Engineer: The target is a gammaproteobacterial acylphosphatase: MTKRTIRVRVSGHVQGVGYREFVRRHAERWGLTGHAINQDDGAVEVIACGEATAIAELIDLLWEGPPAADVIEVSVEEATLIAPASFTTS

The starting antibody Fv, numbered sequentially along each chain, is: VH: EVKLLESGPGLVAPSESLSITCTISGFEKKIRGLSWIRQPPGKGLEWLGVILGKGNTAFNSLFKSRLSITRDNSKSQVFLEMDSLQTDDTAMYYCAKDEGFFFVAYWGQGTSVTVSS VL: EIVMTQSPKFMSTSIGDRVNITCKATQNVIFFATWYQQKPGQSPQALIFLADRRFTGVPARFTGSGSGTDFTLTINNVKSEDLADYFCLQNYKTPLTFGSGTKLEIK

In silico complex, binder last:
Amino acid sequence: MTKRTIRVRVSGHVQGVGYREFVRRHAERWGLTGHAINQDDGAVEVIACGEATAIAELIDLLWEGPPAADVIEVSVEEATLIAPASFTTS
Amino acid sequence: EVKLLESGPGLVAPSESLSITCTISGFEKKIRGLSWIRQPPGKGLEWLGVILGKGNTAFNSLFKSRLSITRDNSKSQVFLEMDSLQTDDTAMYYCAKDEGFFFVAYWGQGTSVTVSS
Amino acid sequence: EIVMTQSPKFMSTSIGDRVNITCKATQNVIFFATWYQQKPGQSPQALIFLADRRFTGVPARFTGSGSGTDFTLTINNVKSEDLADYFCLQNYKTPLTFGSGTKLEIK
């Protein structure tokens, strides 16, 4: 099982709506590590590292978001970052 | 077991419109997405578009001006409409269930559409 | 749009052989590649998803490999029932795009 790391930019009304905690909770449940970080321009950056199936489920989740979120775009790219030990927010 | 069945007109005259119905049945409780794909005779597969669980759609730009995808959740049906058919639109038309992340997993048996005068 | 270049177009093989079918994407699609089998007169059936995961009920002799732009479907110990067309698909971005197909014939 090869772990992969992706970097995702999520845009829309995604800050101040519980988005990062929503992502963290599900990522941990699926065994993913990484982080969700608010960006200065209103987007959320998500780094996710783990098994490809779990990453694919996370991407679906990122499109949905919590009830108060309005997701406009989810842009995915491969990353080469060192895998973190847990999933955090900031 | 998820089953998908396409129902279409069979024969369409040039310049007319196509309407195909995909009926979904089985134990599946939630549809993450449903794609339409076609296969012209002796050729490869062409993805036409998708309707996702929230009702939003995406279309192949080559067909976008001619396509509409809608659904009726109460009947578990998805509809493909295509305008201005020409003979090169002759193909087997499939509906296929996406299992999220655009994974086209389960295919219907297809319905043959011939465009001829 | 992302083009999937599939090769070979035709392959003739013997029962028991090992077969490799390749797809090359014009852009990095990470691991978002899917493989399908289409037997004569039938609709496509999923074999491999996420580049290397076997779909439910698919025999272990079918394996997928690769990432980024280069993907391979391997059929080990070819059987007579493997006579089919095989297609790759990228599911990274819409429009989803298929390879042109490989016809596998059994000698």
């Amino acid at each position: 099982m090869t772990k992969r790391t992706i970097r995702v930019r999520v845009s829309g009304h995604v800050q101040g709506v519980g988005y990062r905690e929503f992502v963290r909770r599900h990522a941990e449940r699926w065994g993913l590590t990484g982080h969700a970080i608010n960006q200065d321009d209103g987007a959320v950056e998500v780094i996710a590292c783990g098994e490809a199936t779990a990453i694919a489920e996370l991407i679906d989740l990122l499109w949905e978001g919590p009830p108060a979120a309005d997701v406009i775009e989810v842009s995915v790219e491969e990353a080469t970052l060192i895998a973190p030990a847990s999933f955090t927010t900031s | 077991e998820v089953k998908l069945l396409e129902s279409g007109p069979g024969l369409v005259a040039p310049s007319e419109s196509l309407s195909i119905t995909c009926t979904i049945s089985g134990f599946e409780k939630k549809i993450r997405g449903l794609s339409w794909i076609r296969q012209p005779p002796g050729k490869g597969l062409e993805w036409l578009g998708v309707i996702l669980g929230k009702g939003n759609t995406a279309f192949n730009s080559l067909f976008k001006s001619r396509l509409s995808i809608t659904r009726d959740n109460s009947k578990s049906q998805v509809f493909l409409e295509m305008d201005s058919l020409q003979t090169d639109d002759t193909a087997m038309y499939y509906c296929a269930k996406d299992e999220g992340f655009f994974f086209v997993a389960y295919w219907g048996q297809g319905t043959s559409v011939t465009v001829s005068s | 749009e992302i083009v999937m270049t599939q090769s070979p177009k035709f392959m003739s093989t013997s029962i028991g052989d090992r077969v490799n079918i390749t797809c090359k994407a014009t852009q990095n699609v990470i691991f978002f590649a899917t493989w399908y089998q289409q037997k004569p007169g039938q609709s496509p059936q999923a074999l491999i998803f996420l580049a290397d995961r076997r779909f439910t009920g698919v025999p272990a002799r079918f394996t997928g490999s690769g990432s980024g732009t280069d993907f391979t479907l391997t059929i080990n110990n070819v059987k007579s029932e493997d006579l089919a067309d095989y297609f790759c698909l990228q599911n990274y971005k819409t429009p989803l795009t298929f390879g042109s197909g490989t016809k596998l014939e059994i000698k």

Analyst: All structures and binding outcomes here are computed, and none is backed by experiment.

Engineer: Take L:L50→G + L:R53→S + L:Y92→W, where H: and L: mark heavy and light chains and unprefixed residues are the target's. L:L50 rests on T53 and A56, L:R53 touches M1 and pairs with E51, and L:Y92 packs against V76, hydrogen-bonding to its backbone. This variant would impair recognition. True?

Analyst: True, predicted recognition is severely impaired. No reliable pose emerges. Lost packing and a lost salt bridge could both contribute.

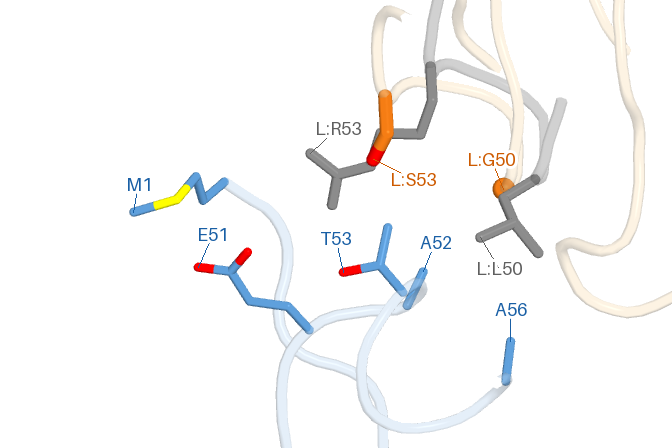
L:R53→S and L:L50→G near M1, E51, T53 and A56, with old side chains gray, new ones orange and target residues blue. Each close-up shows one of several predicted models, with close polar atoms joined by dashes; the discussion ignores those that don't recur across predictions.

Engineer: L:F32 leans on I59. Would L:F32→Y + L:L50→Y hurt binding?

Analyst: Yes, it's predicted to hurt badly, leaving placement uncertain. An added hydroxyl and a bulkier ring may fit poorly against this helix.

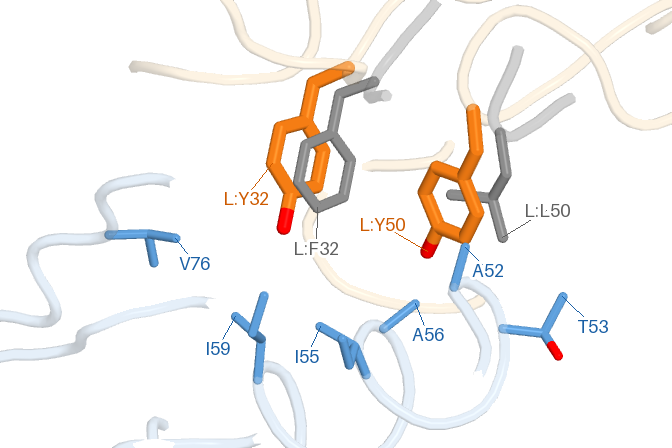
L:L50→Y and L:F32→Y beside T53, A56 and I59.

Engineer: H:F101 touches A56 and makes a backbone hydrogen bond to D60, while L:I30 lies against E77 and E78. Which way does H:F101→D + L:I30→T push binding?

Analyst: Sharply downward in the prediction, with no dependable pose. Aspartate near the acidic E57 and D60 may be repelled, and threonine offers less packing surface.

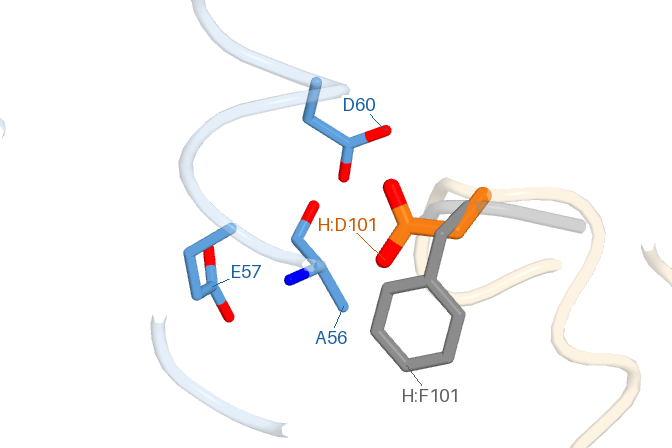
H:F101→D overlaid on the parent's pose, near A56, E57 and D60.

Engineer: L:F31 contacts R4, A52 and I55. Is binding enhanced by L:I30→L + L:F31→M?

Analyst: No, predicted binding is diminished. Both keep their partners and H:K54 gains P67, so the contacts don't explain the loss.

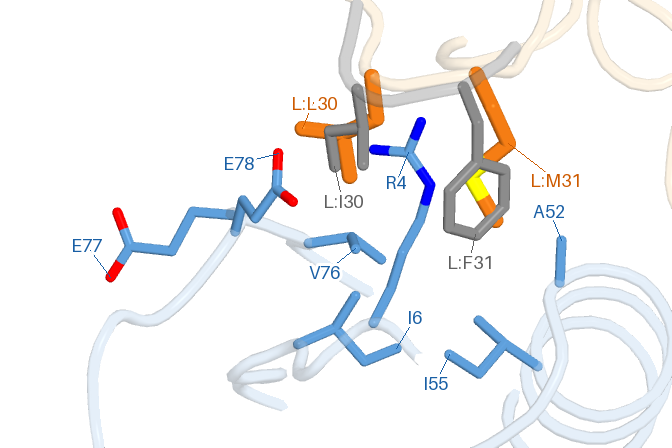
L:I30→L and L:F31→M among R4, A52, I55, E77 and E78.

Engineer: L:F32→L + L:L50→I changes the residues on I59 and on T53 and A56. That would impair recognition, true?

Analyst: True, and greatly, by prediction. L:L32 only grazes I59, and L:I50 trades A56 for A52. Shape seems to matter beyond hydrophobicity.

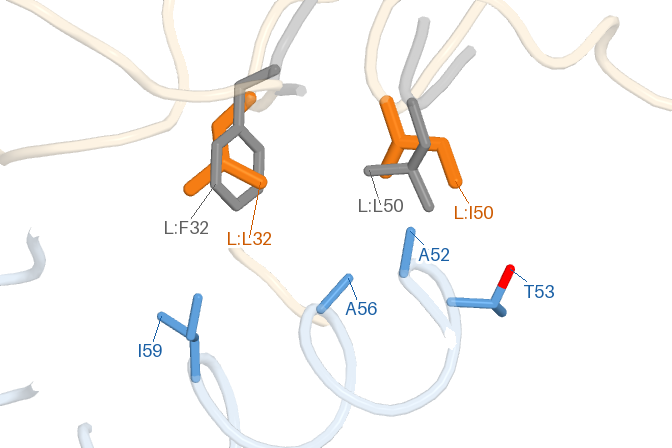
L:L50→I and L:F32→L with A52, T53, A56 and I59.

Engineer: H:L52 has no steady contact, and H:F101 meets A56 and D60. Would H:L52→R + H:F101→H hurt?

Analyst: No, it should actually help, and this becomes the parent sequence. H:R52 reaches W63 and H:H101 settles on I59. Arginine suits an aromatic partner in acidic surroundings, though either mutation could be responsible.

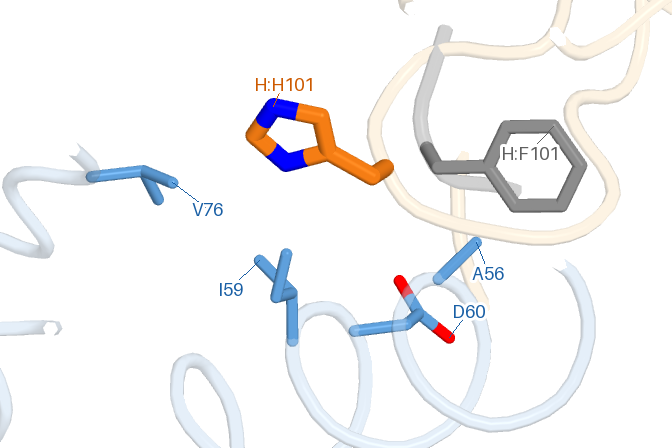
H:F101→H near A56, I59 and D60.

Engineer: L:F31 now touches R4 and A52, and L:F32 touches I59. Where does L:F31→S + L:F32→K send binding?

Analyst: Predicted binding falls steeply, and no trustworthy pose remains. Serine and lysine are probably poor substitutes for rings covering a largely nonpolar patch.

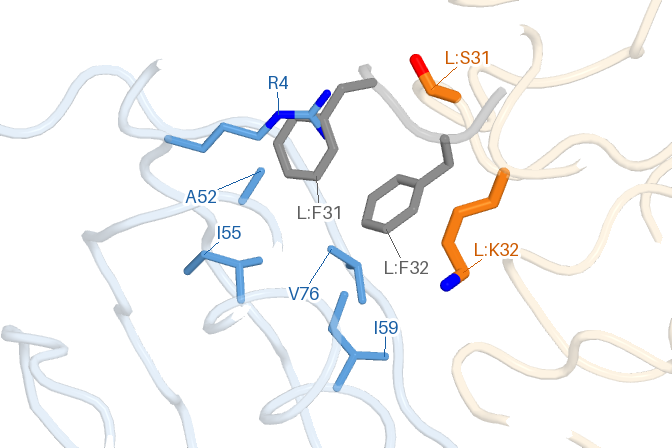
L:F31→S and L:F32→K near R4, A52, I55 and I59.

Engineer: H:I31 lacks a steady partner, while L:R53 pairs with E51 and hydrogen-bonds to T53. Does H:I31→K + L:R53→H enhance binding?

Analyst: Yes, the prediction improves, making this the parent sequence. L:H53 packs against T53, H:H101 picks up A56, and the E51 salt bridge appears dispensable. H:K31 holds nothing steadily, but its charge may complement the acidic target.

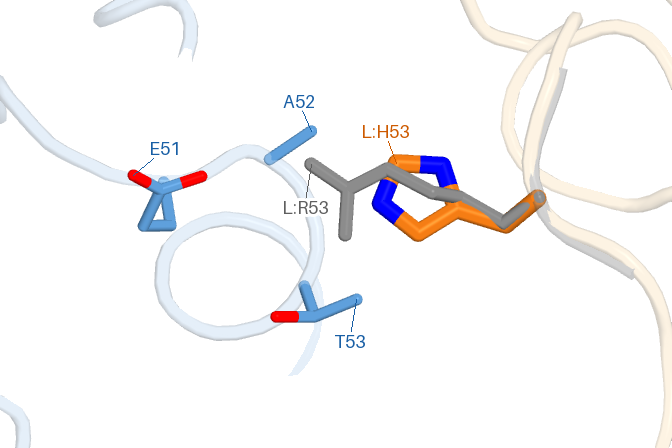
L:R53→H beside E51, A52 and T53.

Engineer: H:R52 sits on W63, H:H101 on A56 and I59, and L:Y92 on V76. I claim H:R52→F + H:H101→N + L:Y92→N would impair recognition. True?

Analyst: Not true; predicted recognition stays about steady, so the parent stays. H:F52 covers W63 and E64, H:N101 adds backbone hydrogen bonds to A56 and D60, and H:K54 bonds to the P66 and P67 backbone. These gains may offset L:N92 scarcely reaching V76, H:K30 losing E64 and L:L50 losing A56.

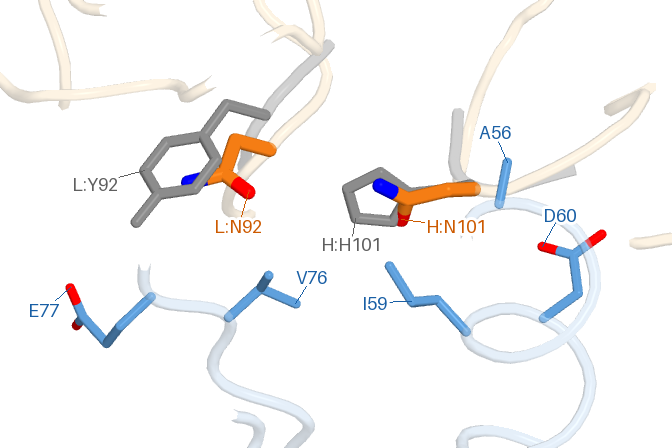
H:H101→N and L:Y92→N with A56, I59, D60 and V76.

Engineer: H:K30 forms a salt bridge with E64, and L:Y92 holds V76. Would H:K30→T + L:Y92→V hurt?

Analyst: No, likely no real effect, and neither is kept. H:T30 lets go and L:V92 only brushes V76. New contacts may compensate: H:R52 with D60, L:F31 with I6, and L:F32 with V76.

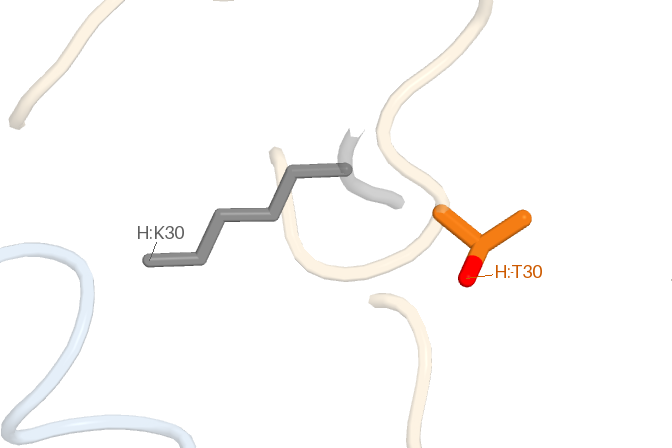
H:K30→T with the parent overlaid on the variant's pose and no target residue close enough to draw.

Engineer: L:F31 spans R4, A52 and I55, whereas L:D52 has no steady contact. In which direction does L:F31→L + L:D52→G push binding?

Analyst: Far downward, as modelled. L:L31 retains only R4, L:G52 gains nothing, and H:H101 loses A56. Leucine seems too small to bridge the patch, and glycine may loosen its loop.

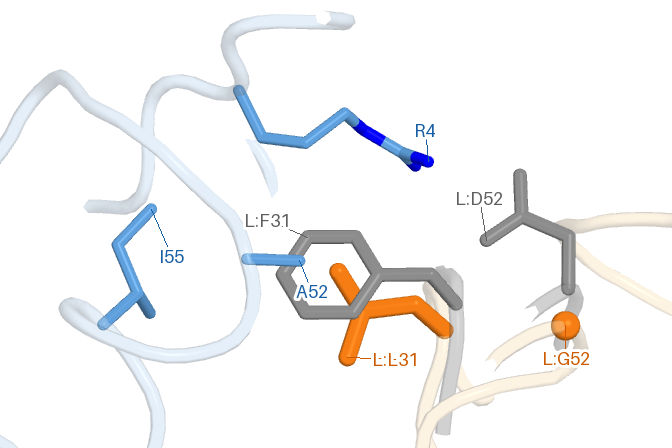
L:F31→L and L:D52→G near R4, A52 and I55.

Engineer: Is binding enhanced by H:K30→T + H:H101→L, replacing the partner of E64 and the ring on A56 and I59?

Analyst: No, it's predicted to be greatly diminished. H:T30 skims E64 and H:L101 keeps only I59, although H:K54 bonds to P66's backbone. Since H:K30→T was tolerated earlier, leucine is the likelier culprit, perhaps fitting worse than flat histidine or asparagine.

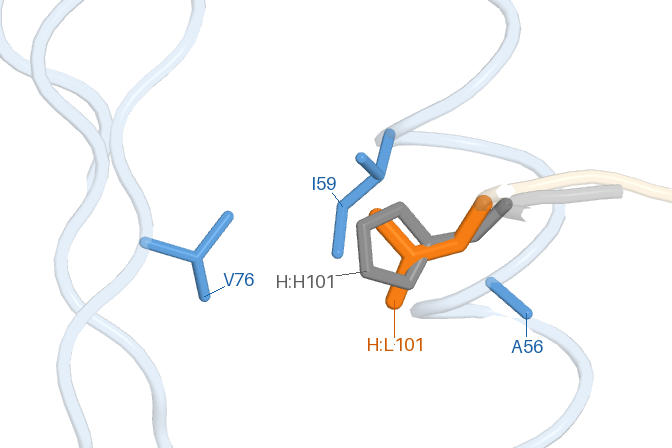
H:H101→L beside A56, I59 and V76.

Engineer: H:R32 forms salt bridges with E57 and D60, H:K30 pairs with E64, and L:D52 is free. H:K30→I + H:R32→I + L:D52→K would impair recognition. True?

Analyst: True, predicted recognition suffers heavily, with no convincing pose. Isoleucines cannot pair with those carboxylates, which plausibly costs the heavy chain its anchor.

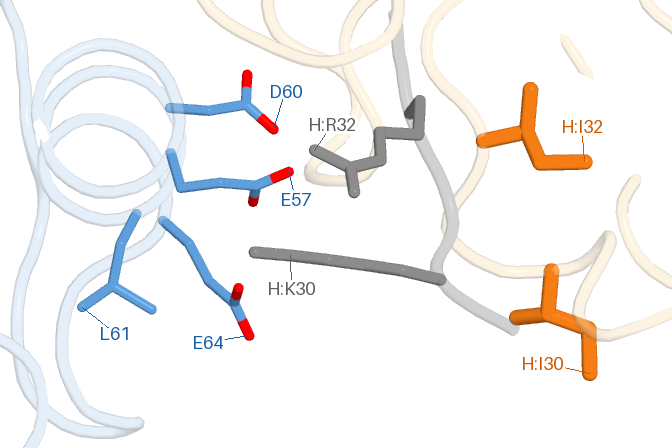
H:K30→I and H:R32→I overlaid on the parent's pose, near E57, D60 and E64.

Engineer: Would H:K30→R + L:F32→Y, at the contacts with E64 and I59, hurt binding?

Analyst: Yes, the predicted damage is large. H:R30 pairs with both E57 and E64, but L:Y32 makes only glancing contacts, L:F31 loses I55, and H:E99 sits near the like-charged E57. The hydroxyl may disrupt the nonpolar packing.

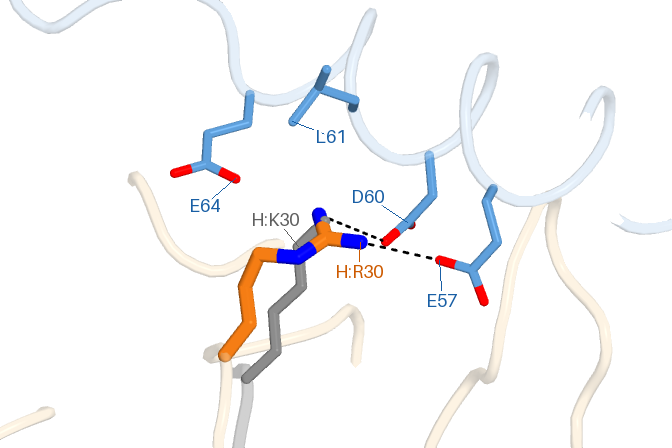
H:K30→R among E57, D60 and E64.

Engineer: L:F31 covers R4, A52 and I55, and L:L50 covers A52, T53 and A56. Which way does L:F31→G + L:L50→S move binding?

Analyst: Strongly downward in the prediction. L:G31 hardly meets R4. A backbone hydrogen bond from L:S50 to R4, and L:F49 touching T53, apparently cannot replace the lost packing.

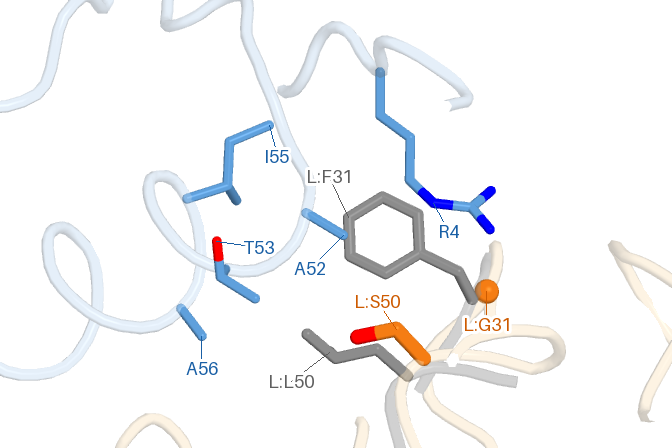
L:L50→S and L:F31→G with R4, A52, T53, I55 and A56.

Engineer: H:N56 hydrogen-bonds to V71's backbone, H:A58 has no steady partner, and L:Y92 packs and hydrogen-bonds at V76. Is binding enhanced by H:N56→I + H:A58→Q + L:Y92→I?

Analyst: Yes, predicted binding is enhanced, and this becomes the parent sequence. H:I56 and H:Q58 both reach W63, L:I92 packs against V76, and H:K54 bonds to P66's backbone. Covering the tryptophan may outweigh two lost hydrogen bonds, though no mutation is isolated.

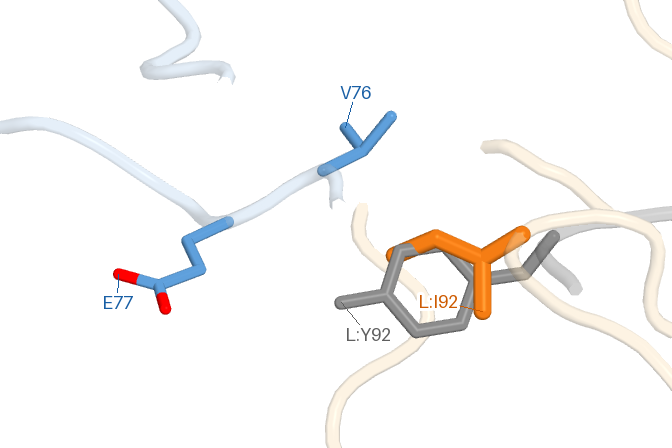
L:Y92→I beside V76 and E77.

Engineer: H:Q58 touches W63, and L:L50 touches A52, T53 and A56. H:Q58→W + L:L50→S would impair recognition. True?

Analyst: True, recognition is predicted to be impaired. H:W58 keeps W63, but L:S50 merely brushes R4 and A52. H:K54 loses its bonds to P66 and A69, and H:E99 nears E57. Those costs probably outweigh H:R52 gaining D60 and L:F49 gaining T53.

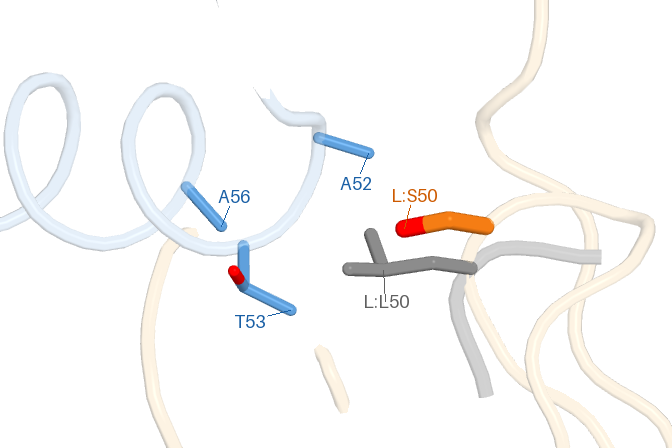
L:L50→S near A52, T53 and A56.

Engineer: Which design is best overall?

Analyst: The one carrying H:I31→K + H:L52→R + H:N56→I + H:A58→Q + H:F101→H + L:R53→H + L:Y92→I. It is predicted to bind far better than the start, with a confidently modelled interface: VH: EVKLLESGPGLVAPSESLSITCTISGFEKKKRGLSWIRQPPGKGLEWLGVIRGKGITQFNSLFKSRLSITRDNSKSQVFLEMDSLQTDDTAMYYCAKDEGHFFVAYWGQGTSVTVSS VL: EIVMTQSPKFMSTSIGDRVNITCKATQNVIFFATWYQQKPGQSPQALIFLADHRFTGVPARFTGSGSGTDFTLTINNVKSEDLADYFCLQNIKTPLTFGSGTKLEIK

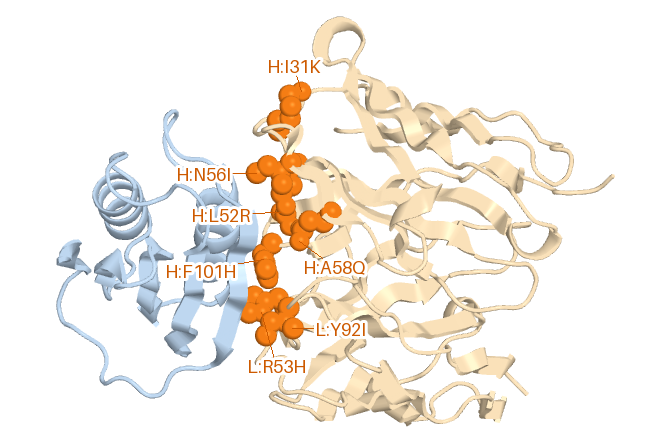
The final complex, with target pale blue, binder pale orange and side chains that differ from the start as orange spheres.

Engineer: What does this target want from a binder?

Analyst: The predictions favor phenylalanines at L:31 and L:32 and leucine at L:50, covering R4, A52, T53, I55, A56, I59 and V76. Every variant altering these fared worse, although each carried several mutations.

They also favor positive charge facing the acidic helix, with H:R32 pairing with E57 and D60, and the more replaceable H:K30 now meeting D60. H:K54 hydrogen-bonds to the backbone of E64, P66 and A69, while H:R52, H:I56 and H:Q58 gather on W63. Histidine suits H:101 against A56 and L:53 against T53, and isoleucine suits L:92 against V76.

They argue against aspartate or leucine at H:101, removing both charges at H:30 and H:32, and reshaping the light chain's hydrophobic trio, even conservatively.